Q: The target is a DivIVA domain-containing protein from Actinomycetota: MRFRKVGALGRGYDVGQVDAFIARALGGGVSSAEIRSVGFDLRLGGYQVSAVDAALDRLEDDALNGEREGDRRGLGERGFVRDVTAQAQVLRARLARPHGDRFARGSMWERAYDVEQVDLLCDDIAEYFDGGTALSPDDLRGAVFATRRGSRGYSERAVDRFVDRVVAVMGRVS

The starting antibody Fv is: VH: EVQLQESGPSLVKPSQTLSLTCSVTGDSISNKYWSWIRKFPGNKLEYMGYIRSDGDAYYHPSLKSRISITRDTSKNQHYLQLSSVTTEDTATYYCANFNGRYWGEGTLVTVSA VL: DIVLTQSPATLSVTPGDSVSLSCRASQSVEKNLHWYQQKSHESPRLLIKYASTSASGIPSRFSGSGSGTDFTLSINSVETEDFGMYFCQQYLSKPYTFGGGTKLEIK

Structure prediction before any mutation:
Amino acid sequence: MRFRKVGALGRGYDVGQVDAFIARALGGGVSSAEIRSVGFDLRLGGYQVSAVDAALDRLEDDALNGEREGDRRGLGERGFVRDVTAQAQVLRARLARPHGDRFARGSMWERAYDVEQVDLLCDDIAEYFDGGTALSPDDLRGAVFATRRGSRGYSERAVDRFVDRVVAVMGRVS
Amino acid sequence: EVQLQESGPSLVKPSQTLSLTCSVTGDSISNKYWSWIRKFPGNKLEYMGYIRSDGDAYYHPSLKSRISITRDTSKNQHYLQLSSVTTEDTATYYCANFNGRYWGEGTLVTVSA
Amino acid sequence: DIVLTQSPATLSVTPGDSVSLSCRASQSVEKNLHWYQQKSHESPRLLIKYASTSASGIPSRFSGSGSGTDFTLSINSVETEDFGMYFCQQYLSKPYTFGGGTKLEIK
């Protein structure tokens, strides 16, 4: 499976990381939880974020349907804790990216979120994972960012998906 | 722990350039945004601007013609320059991280003849 | 520019009193409003972020509320260490701006 690349000056997902993960997922070696939690580095000239995210959504749905058919036993307590910890580590890896580079930029003509305001919230999320702030799922769901045009902001889809994953992790540990 | 400390002259003559250094320990400046804020006599605060992780800066529009914020990532320092100062630039100058969690101790700069 | 108007300018109270400090924005800042405390000869200290979320290490007697244009910082049972200046700041629209401050002083 190949994806459209952004222009040479655009930032997109690392081609090698995406290709390796997709190859593993098509071979049946990836769970729905792994697909849900996967993250890729941003590179100049990488894969278009929206195309990869759409494919990941489809692969996650397919993997989830297969899991519901093949195994109904669940993960057990130790498997659950390991899964939540792995999800948190992926979220922390994205939070460790430099300010301005945490997410792909918006496509031209699309609405996007203000980079600085998203990075401010991301710093608060990082502090939450380090035990330093009383951040709640409602604070995240109620977050509002100024609108920017296209590449002047972060992709709304990328930010919204990340926030949803943070909220999901918060719900699993509380 | 992130710590910031301002340094520079405490007295500057009118029309000269005010130059301050913010030294940061406990974090790298290269991946984050860093701010300058000043507090005037009478307790008015002004957000002067910030430097981004790519080295570009944002400046308050009223200062844009005479302010410069730069950095040296090898020294883990960022700098404020304010040219053509007047007595109205007398203030305590602070550096801070972008989200306002960490502030320097502040340095009082007096502009007088 | 978004103007933040704080009232009252000065509030004289006795330790143990409960107080409310007001910040009003000239246009909506949604929930992008933060509160700082600054005591004499100290740097500003972040108290409340996003109108109502306590910053790390802030005593529970401090709470914030509001959205849009009207915001309140509440201090339940003022302690002697609470006297000083309080500032609101908006982070929605550049240039980012501060309120004029409220001085909390002993009666």

A: All structures here are modelled, so every effect on binding is a prediction, not a measurement.

Q: Numbering each chain sequentially, with H: for heavy, L: for light and no prefix for the target, is L:Thr53 to Lys with L:Tyr91 to Ala bad news?

A: Yes, predicted binding suffers, and the variant has no reliable pose. L:Thr53 in CDR-L2 originally hydrogen-bonds to Asp139, while L:Tyr91 in CDR-L3 rests against Leu120 and bonds to Gln117 through its backbone. Lysine might suit an aspartate, but alanine removes a large contact surface. Their effects cannot be separated.

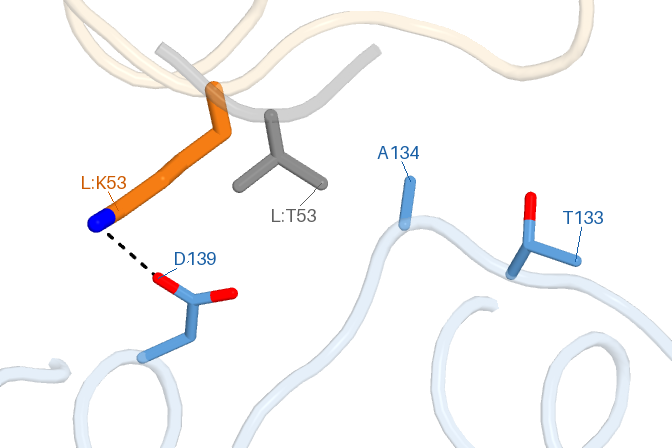
L:Thr53 to Lys near Thr133, Ala134 and Asp139, with the old side chain gray, the new one orange and target residues blue. Each close-up shows one of several predicted models, with close polar atoms joined by dashes; the discussion ignores those that don't recur across predictions.

Q: How does L:Thr53 to Ile compare with the starting design?

A: It is predicted to outperform it and becomes the incumbent. Isoleucine gives up the hydrogen bond to Asp139 but lies against both that residue and Leu135. Hydrophobic contact with the leucine plausibly outweighs this loss and that of the backbone bond from L:Tyr91 to Gln117.

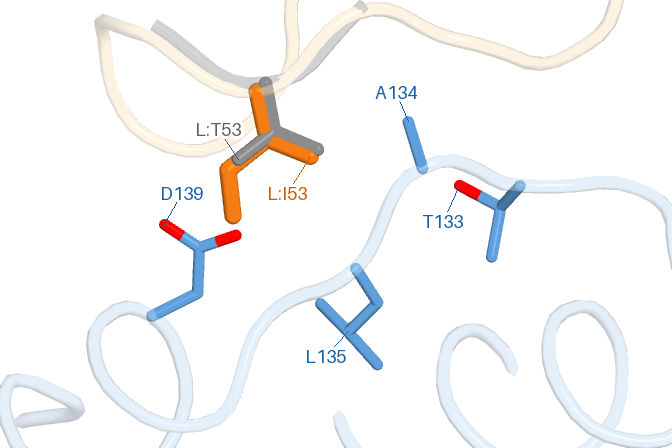
L:Thr53 to Ile beside Thr133, Ala134, Leu135 and Asp139.

Q: Consider H:Phe98 to Tyr with L:Lys49 to Asp. Does the pair raise, lower or preserve binding?

A: It lowers predicted binding sharply, leaving no dependable pose. In the incumbent, H:Phe98 in CDR-H3 sits against Glu116 and Leu120, and the framework residue L:Lys49 forms salt bridges with Asp124 and Glu127. Aspartate could be repelled by those acids, and tyrosine's hydroxyl may fit poorly.

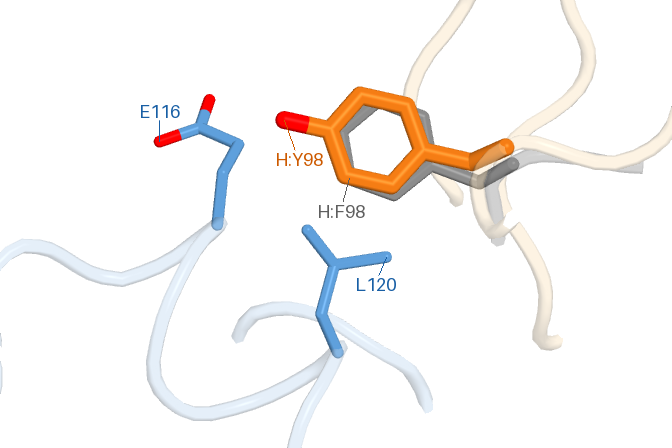
H:Phe98 to Tyr near Glu116 and Leu120, with the variant laid onto the incumbent's pose.

Q: Should H:Asn31 to Arg be avoided?

A: Not necessarily; it is predicted to be neutral, so the incumbent stays. This CDR-H1 position keeps its contact with Pro98 and its backbone-to-backbone bond with His99. Arginine adds a hydrogen bond to the Ala96 backbone, perhaps offset by H:Asn99 losing its bond to Glu127.

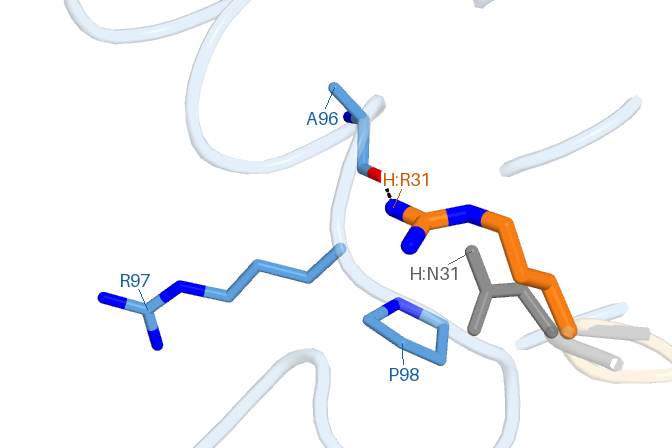
H:Asn31 to Arg alongside Ala96, Arg97 and Pro98.

Q: Is L:Lys49 to Tyr with L:Lys94 to Arg bad news for binding?

A: Yes, predicted binding suffers badly, and the model cannot place the variant with confidence. Tyrosine cannot reproduce the salt bridges to Asp124 and Glu127, and its ring may crowd the site. Arginine keeps the charge that L:Lys94 in CDR-L3 offers Glu116, but changes its shape. Either could contribute.

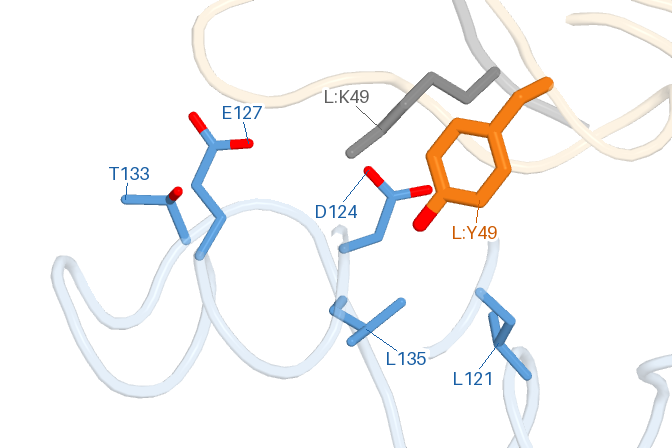
L:Lys49 to Tyr among Leu121, Asp124, Glu127, Thr133 and Leu135.

Q: How does H:Phe98 to His compare with the incumbent?

A: It falls far short in the prediction, with no trustworthy pose. This lone substitution puts a smaller, polar ring where phenylalanine meets Glu116 and Leu120. That suggests the helix surface here needs a well-fitted nonpolar partner.

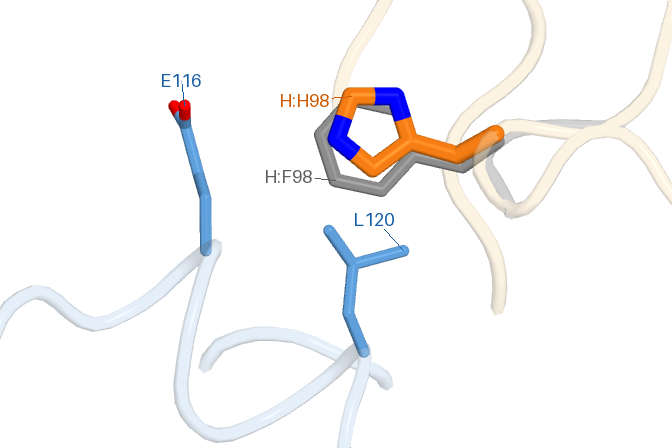
H:Phe98 to His next to Glu116 and Leu120.

Q: Consider H:Tyr33 to Leu, L:Glu30 to Tyr and L:Tyr91 to Thr together. What happens to binding?

A: Predicted binding falls steeply, and the pose becomes uncertain. H:Tyr33 in CDR-H1 normally lies against His99 and Glu116 and bonds to His99 through its backbone. L:Glu30 in CDR-L1 touches Val144, and L:Tyr91 covers Leu120. Shrinking both aromatic side chains may leave gaps, though no single substitution can be blamed.

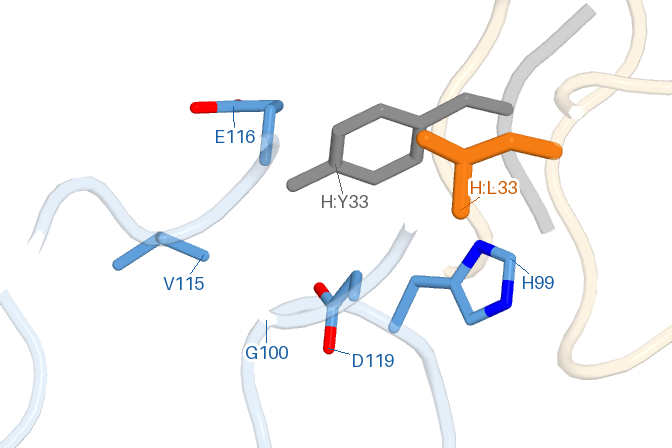
H:Tyr33 to Leu amid His99, Gly100, Val115, Glu116 and Asp119.

Q: Should the combination of H:Tyr33 to Thr, H:Arg101 to Met and L:Lys49 to Arg be avoided?

A: Yes, computed binding drops a long way, and no convincing pose emerges. Threonine removes the ring beside His99 and Glu116, while methionine cannot form the salt bridge that H:Arg101 in CDR-H3 makes with Glu127. Keeping a positive charge at L:49 does not rescue the combination.

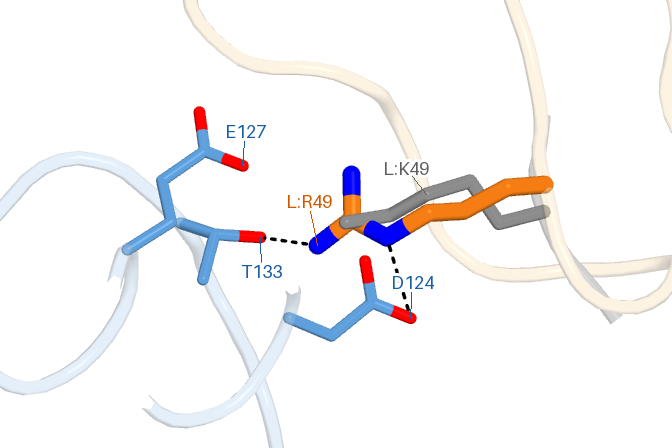
L:Lys49 to Arg near Asp124, Glu127 and Thr133.

Q: Is H:Tyr50 to Gln bad news?

A: No, good news: predicted binding rises, and this becomes the incumbent. Glutamine in CDR-H2 keeps tyrosine's hydrogen bond to Glu116 without pressing against it. H:Phe98 gains contact with His99 and Asp119, and L:Asn32 with Gln117, so the slimmer side chain may let the interface settle differently. The costs are the H:Arg52 salt bridge to Glu116, close contact between L:Glu30 and Val144, and the L:Tyr50 bond to Asp124.

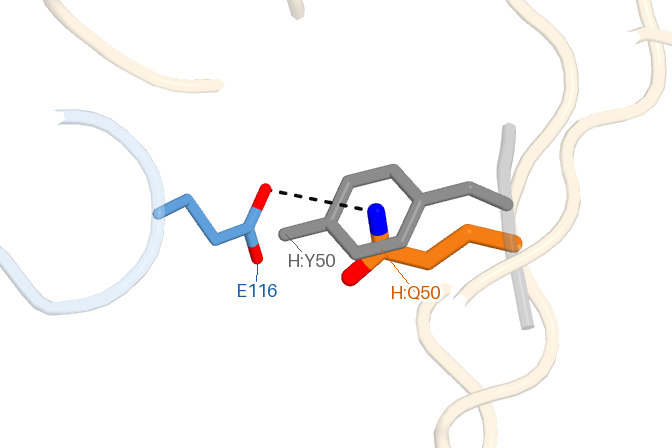
H:Tyr50 to Gln beside Glu116.

Q: How does H:Phe98 to Trp compare with that incumbent?

A: Its predicted binding is much weaker, and its placement is unreliable. Phenylalanine now nestles among His99, Glu116, Asp119 and Leu120, where tryptophan is probably too bulky. Since histidine also fares badly, an aromatic ring alone seems insufficient.

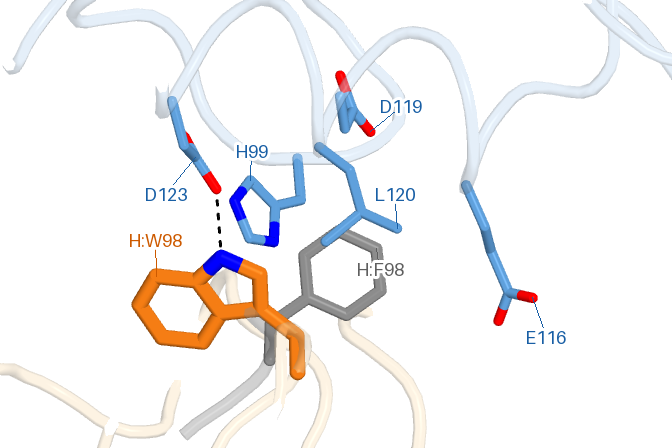
H:Phe98 to Trp among His99, Glu116, Asp119, Leu120 and Asp123.

Q: Consider H:Asn31 to Thr, H:Ser53 to Gly and L:Tyr96 to Phe. Do they raise, lower or preserve binding?

A: They lower it greatly in the prediction. Threonine retains the contacts with Pro98 and His99. However, glycine in CDR-H2 loses serine's hydrogen bond to the His99 backbone, and phenylalanine in CDR-L3 loses tyrosine's bond to Glu116, only grazing it. L:Tyr50 also shifts from Ala143 and Val144 to the Leu121 backbone, and L:Tyr91 loosens against Gln117. Removing the hydroxyls without compensating contact is a plausible cause.

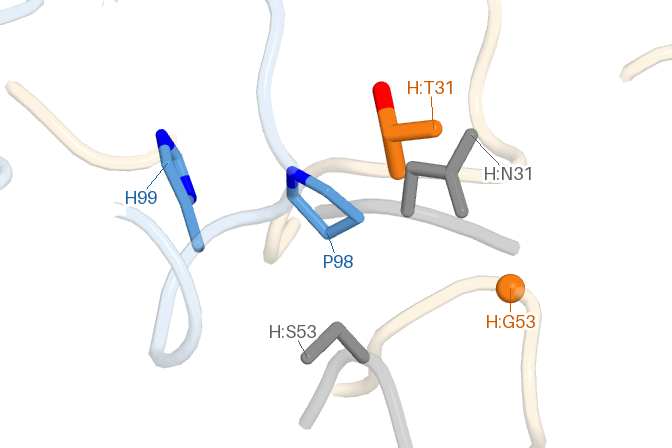
H:Asn31 to Thr and H:Ser53 to Gly by Pro98 and His99.

Q: Should H:Phe98 to Trp with L:Glu30 to Asp and L:Lys49 to Tyr be avoided?

A: Yes, predicted binding drops heavily, with no credible pose. Tryptophan is already damaging alone and could explain this. That leaves little to learn about shortening L:Glu30, which only brushes Val144, Phe145 and Ala146, or removing the L:Lys49 salt bridges.

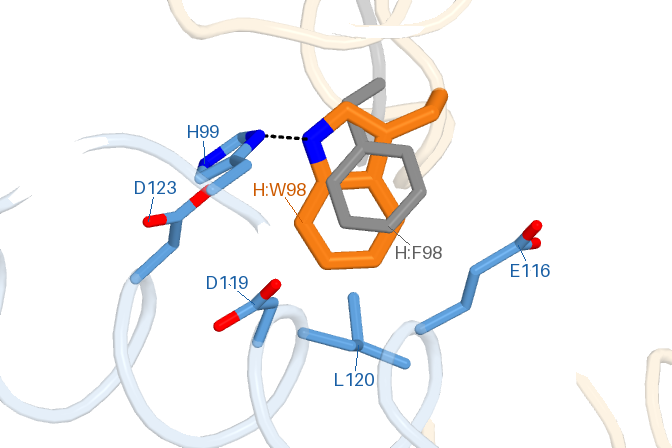
H:Phe98 to Trp, shown with His99, Glu116, Asp119, Leu120 and Asp123.

Q: Is combining H:Ser53 to Thr, L:Asn32 to Leu and L:Ser54 to Leu bad news?

A: No, predicted binding improves, and all of them enter the incumbent. Threonine keeps the bond to the His99 backbone and adds close contact with that residue. L:Leu32 in CDR-L1 meets Gln117 as asparagine does, and L:Leu54 in CDR-L2 skims Thr133, where serine has no lasting contact. L:Lys49 gains a bond to Thr133, L:Tyr50 moves from Ala143 and Val144 to Leu120, and L:Tyr91 loses a backbone bond to Gln117. Added nonpolar surface may help, but the credit belongs to the group.

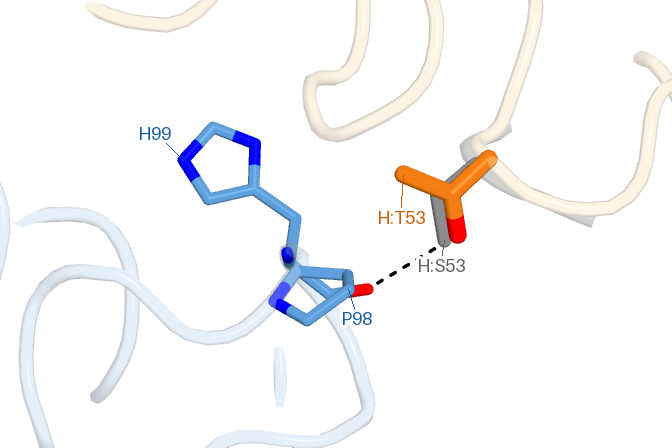
H:Ser53 to Thr next to Pro98 and His99.

Q: How does L:Ser93 to Asn with L:Tyr96 to Trp compare?

A: The pair is predicted to outperform the incumbent and is carried forward. In CDR-L3, asparagine just reaches Arg148, whereas serine makes no steady contact. Tryptophan trades tyrosine's hydrogen bond for close contact with Glu116, perhaps supplying surface that phenylalanine lacks. H:Arg52 regains its salt bridge to Glu116, and L:Tyr50 returns to Ala143 and Val144. Meanwhile, H:Gln50 loses its bond to Glu116, L:Lys49 its bond to Thr133, and H:Phe98 its contact with Asp119. Neither substitution is tested alone.

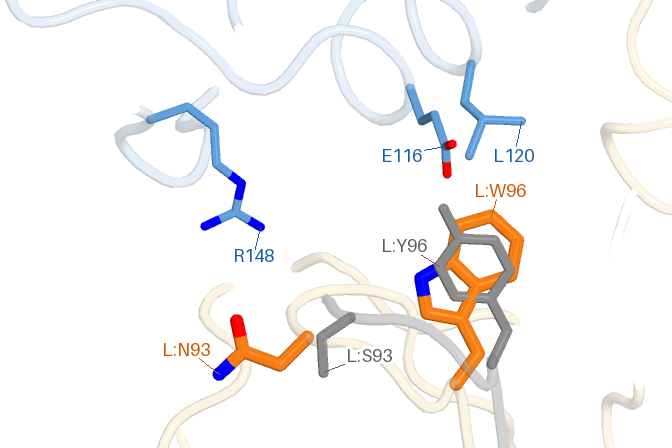
L:Tyr96 to Trp and L:Ser93 to Asn with Glu116, Leu120 and Arg148.

Q: Consider H:Lys32 to Asn, H:Thr53 to Gln and H:Phe98 to Asn. Which way does binding go?

A: Far down, by prediction. H:Asn32 in CDR-H1 still meets His99, but H:Gln53 loses threonine's bond to that residue's backbone, and H:Asn98 scarcely reaches Glu116 and Leu120. H:Asn31 leaves Pro98, H:Tyr33 loses its bond to His99, and the H:Arg52 salt bridge breaks. New contacts from H:Gln50 to Glu116 and from H:Asn99 to Leu120 and Asp123 apparently cannot compensate.

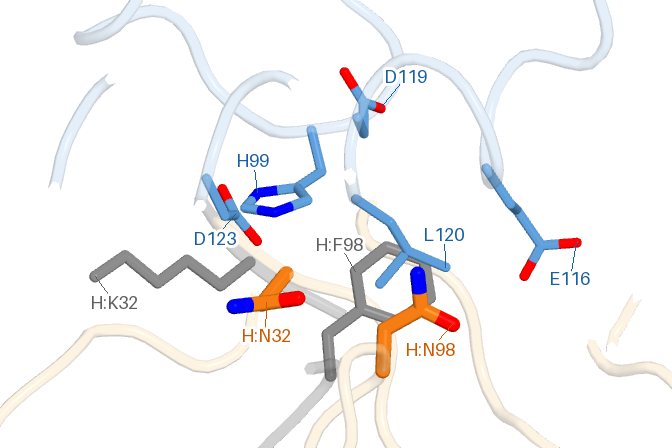
H:Phe98 to Asn and H:Lys32 to Asn around His99, Glu116, Asp119, Leu120 and Asp123.

Q: Should H:Asn99 to Arg with L:Leu54 to Asp be avoided?

A: Yes, predicted binding drops. Arginine in CDR-H3 turns asparagine's faint contacts into salt bridges with Asp124 and Glu127 and close contact with Leu120, while L:Ser56 gains a bond to Glu127. L:Asp54 loses the backbone bond that leucine now makes to Thr133. Its charge may be unwelcome near this acidic surface, but the mostly favorable-looking contacts do not explain the decline.

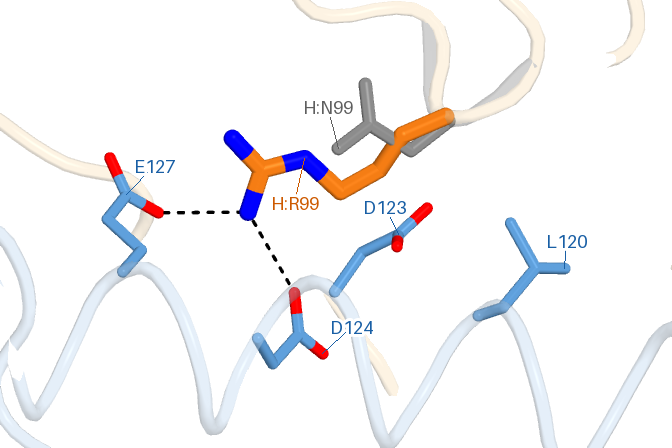
H:Asn99 to Arg facing Leu120, Asp123, Asp124 and Glu127.

Q: Is L:Lys49 to Met with L:Tyr50 to Met and L:Lys94 to His bad news?

A: No, predicted binding is about the same, and the incumbent stays. L:Met49 lies against Asp124 without lysine's salt bridges. L:Met50 in CDR-L2 keeps the Ala143 contact and exchanges the bond to the Val144 backbone for contact with Leu121. L:His94 replaces the Glu116 salt bridge with a hydrogen bond. H:Gln50 bonds to Glu116 again and L:Tyr91 meets Gln117, while H:Tyr33 loses contact with Glu116. The lysine charges therefore seem replaceable, at least in this combination.

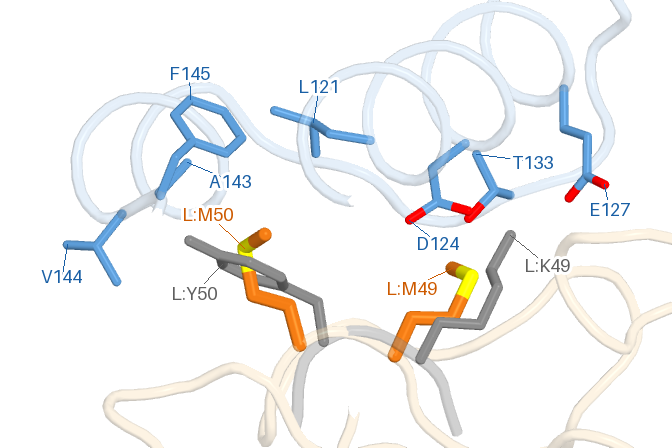
L:Tyr50 to Met and L:Lys49 to Met among Leu121, Asp124, Glu127, Thr133, Ala143, Val144 and Phe145.

Q: Which design is best overall?

A: The incumbent, which has a confidently modelled interface and is predicted to bind far better than the start. It carries H:Tyr50 to Gln, H:Ser53 to Thr, L:Asn32 to Leu, L:Thr53 to Ile, L:Ser54 to Leu, L:Ser93 to Asn and L:Tyr96 to Trp.

Its sequence is: VH: EVQLQESGPSLVKPSQTLSLTCSVTGDSISNKYWSWIRKFPGNKLEYMGQIRTDGDAYYHPSLKSRISITRDTSKNQHYLQLSSVTTEDTATYYCANFNGRYWGEGTLVTVSA VL: DIVLTQSPATLSVTPGDSVSLSCRASQSVEKLLHWYQQKSHESPRLLIKYASILASGIPSRFSGSGSGTDFTLSINSVETEDFGMYFCQQYLNKPWTFGGGTKLEIK

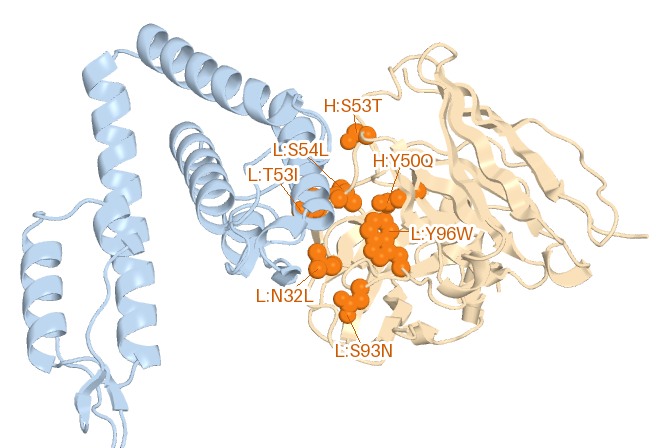
The final complex, with the target pale blue, the binder pale orange and side chains that differ from the start as orange spheres.

Q: What does this target want from a binder?

A: The predictions favor a close fit along the helix bearing Glu116 and Leu120. H:Phe98 is the clearest requirement, with H:Tyr33 and L:Tyr91 also worth retaining, although those change only in combinations. Around Glu116, they favor the slimmer polar H:Gln50 and, as part of a pair, the broad ring of L:Trp96.

On the flanking loops, they favor a small hydroxyl-bearing side chain at H:53 for the His99 backbone and hydrophobic L:Ile53 against Leu135. The best design also has leucines at L:32 and L:54, beside Gln117 and Thr133.

H:Arg52 and L:Lys94 pair with Glu116, H:Arg101 with Glu127, and L:Lys49 with Asp124 and Glu127. Yet both lysines can be exchanged in a suitable combination, and extra salt bridges do not guarantee a gain. The predictions argue against enlarging H:Phe98 or making it polar, and more tentatively against shrinking H:Tyr33 or L:Tyr91, dropping the hydroxyl at H:53, or placing aspartate at L:49 or L:54.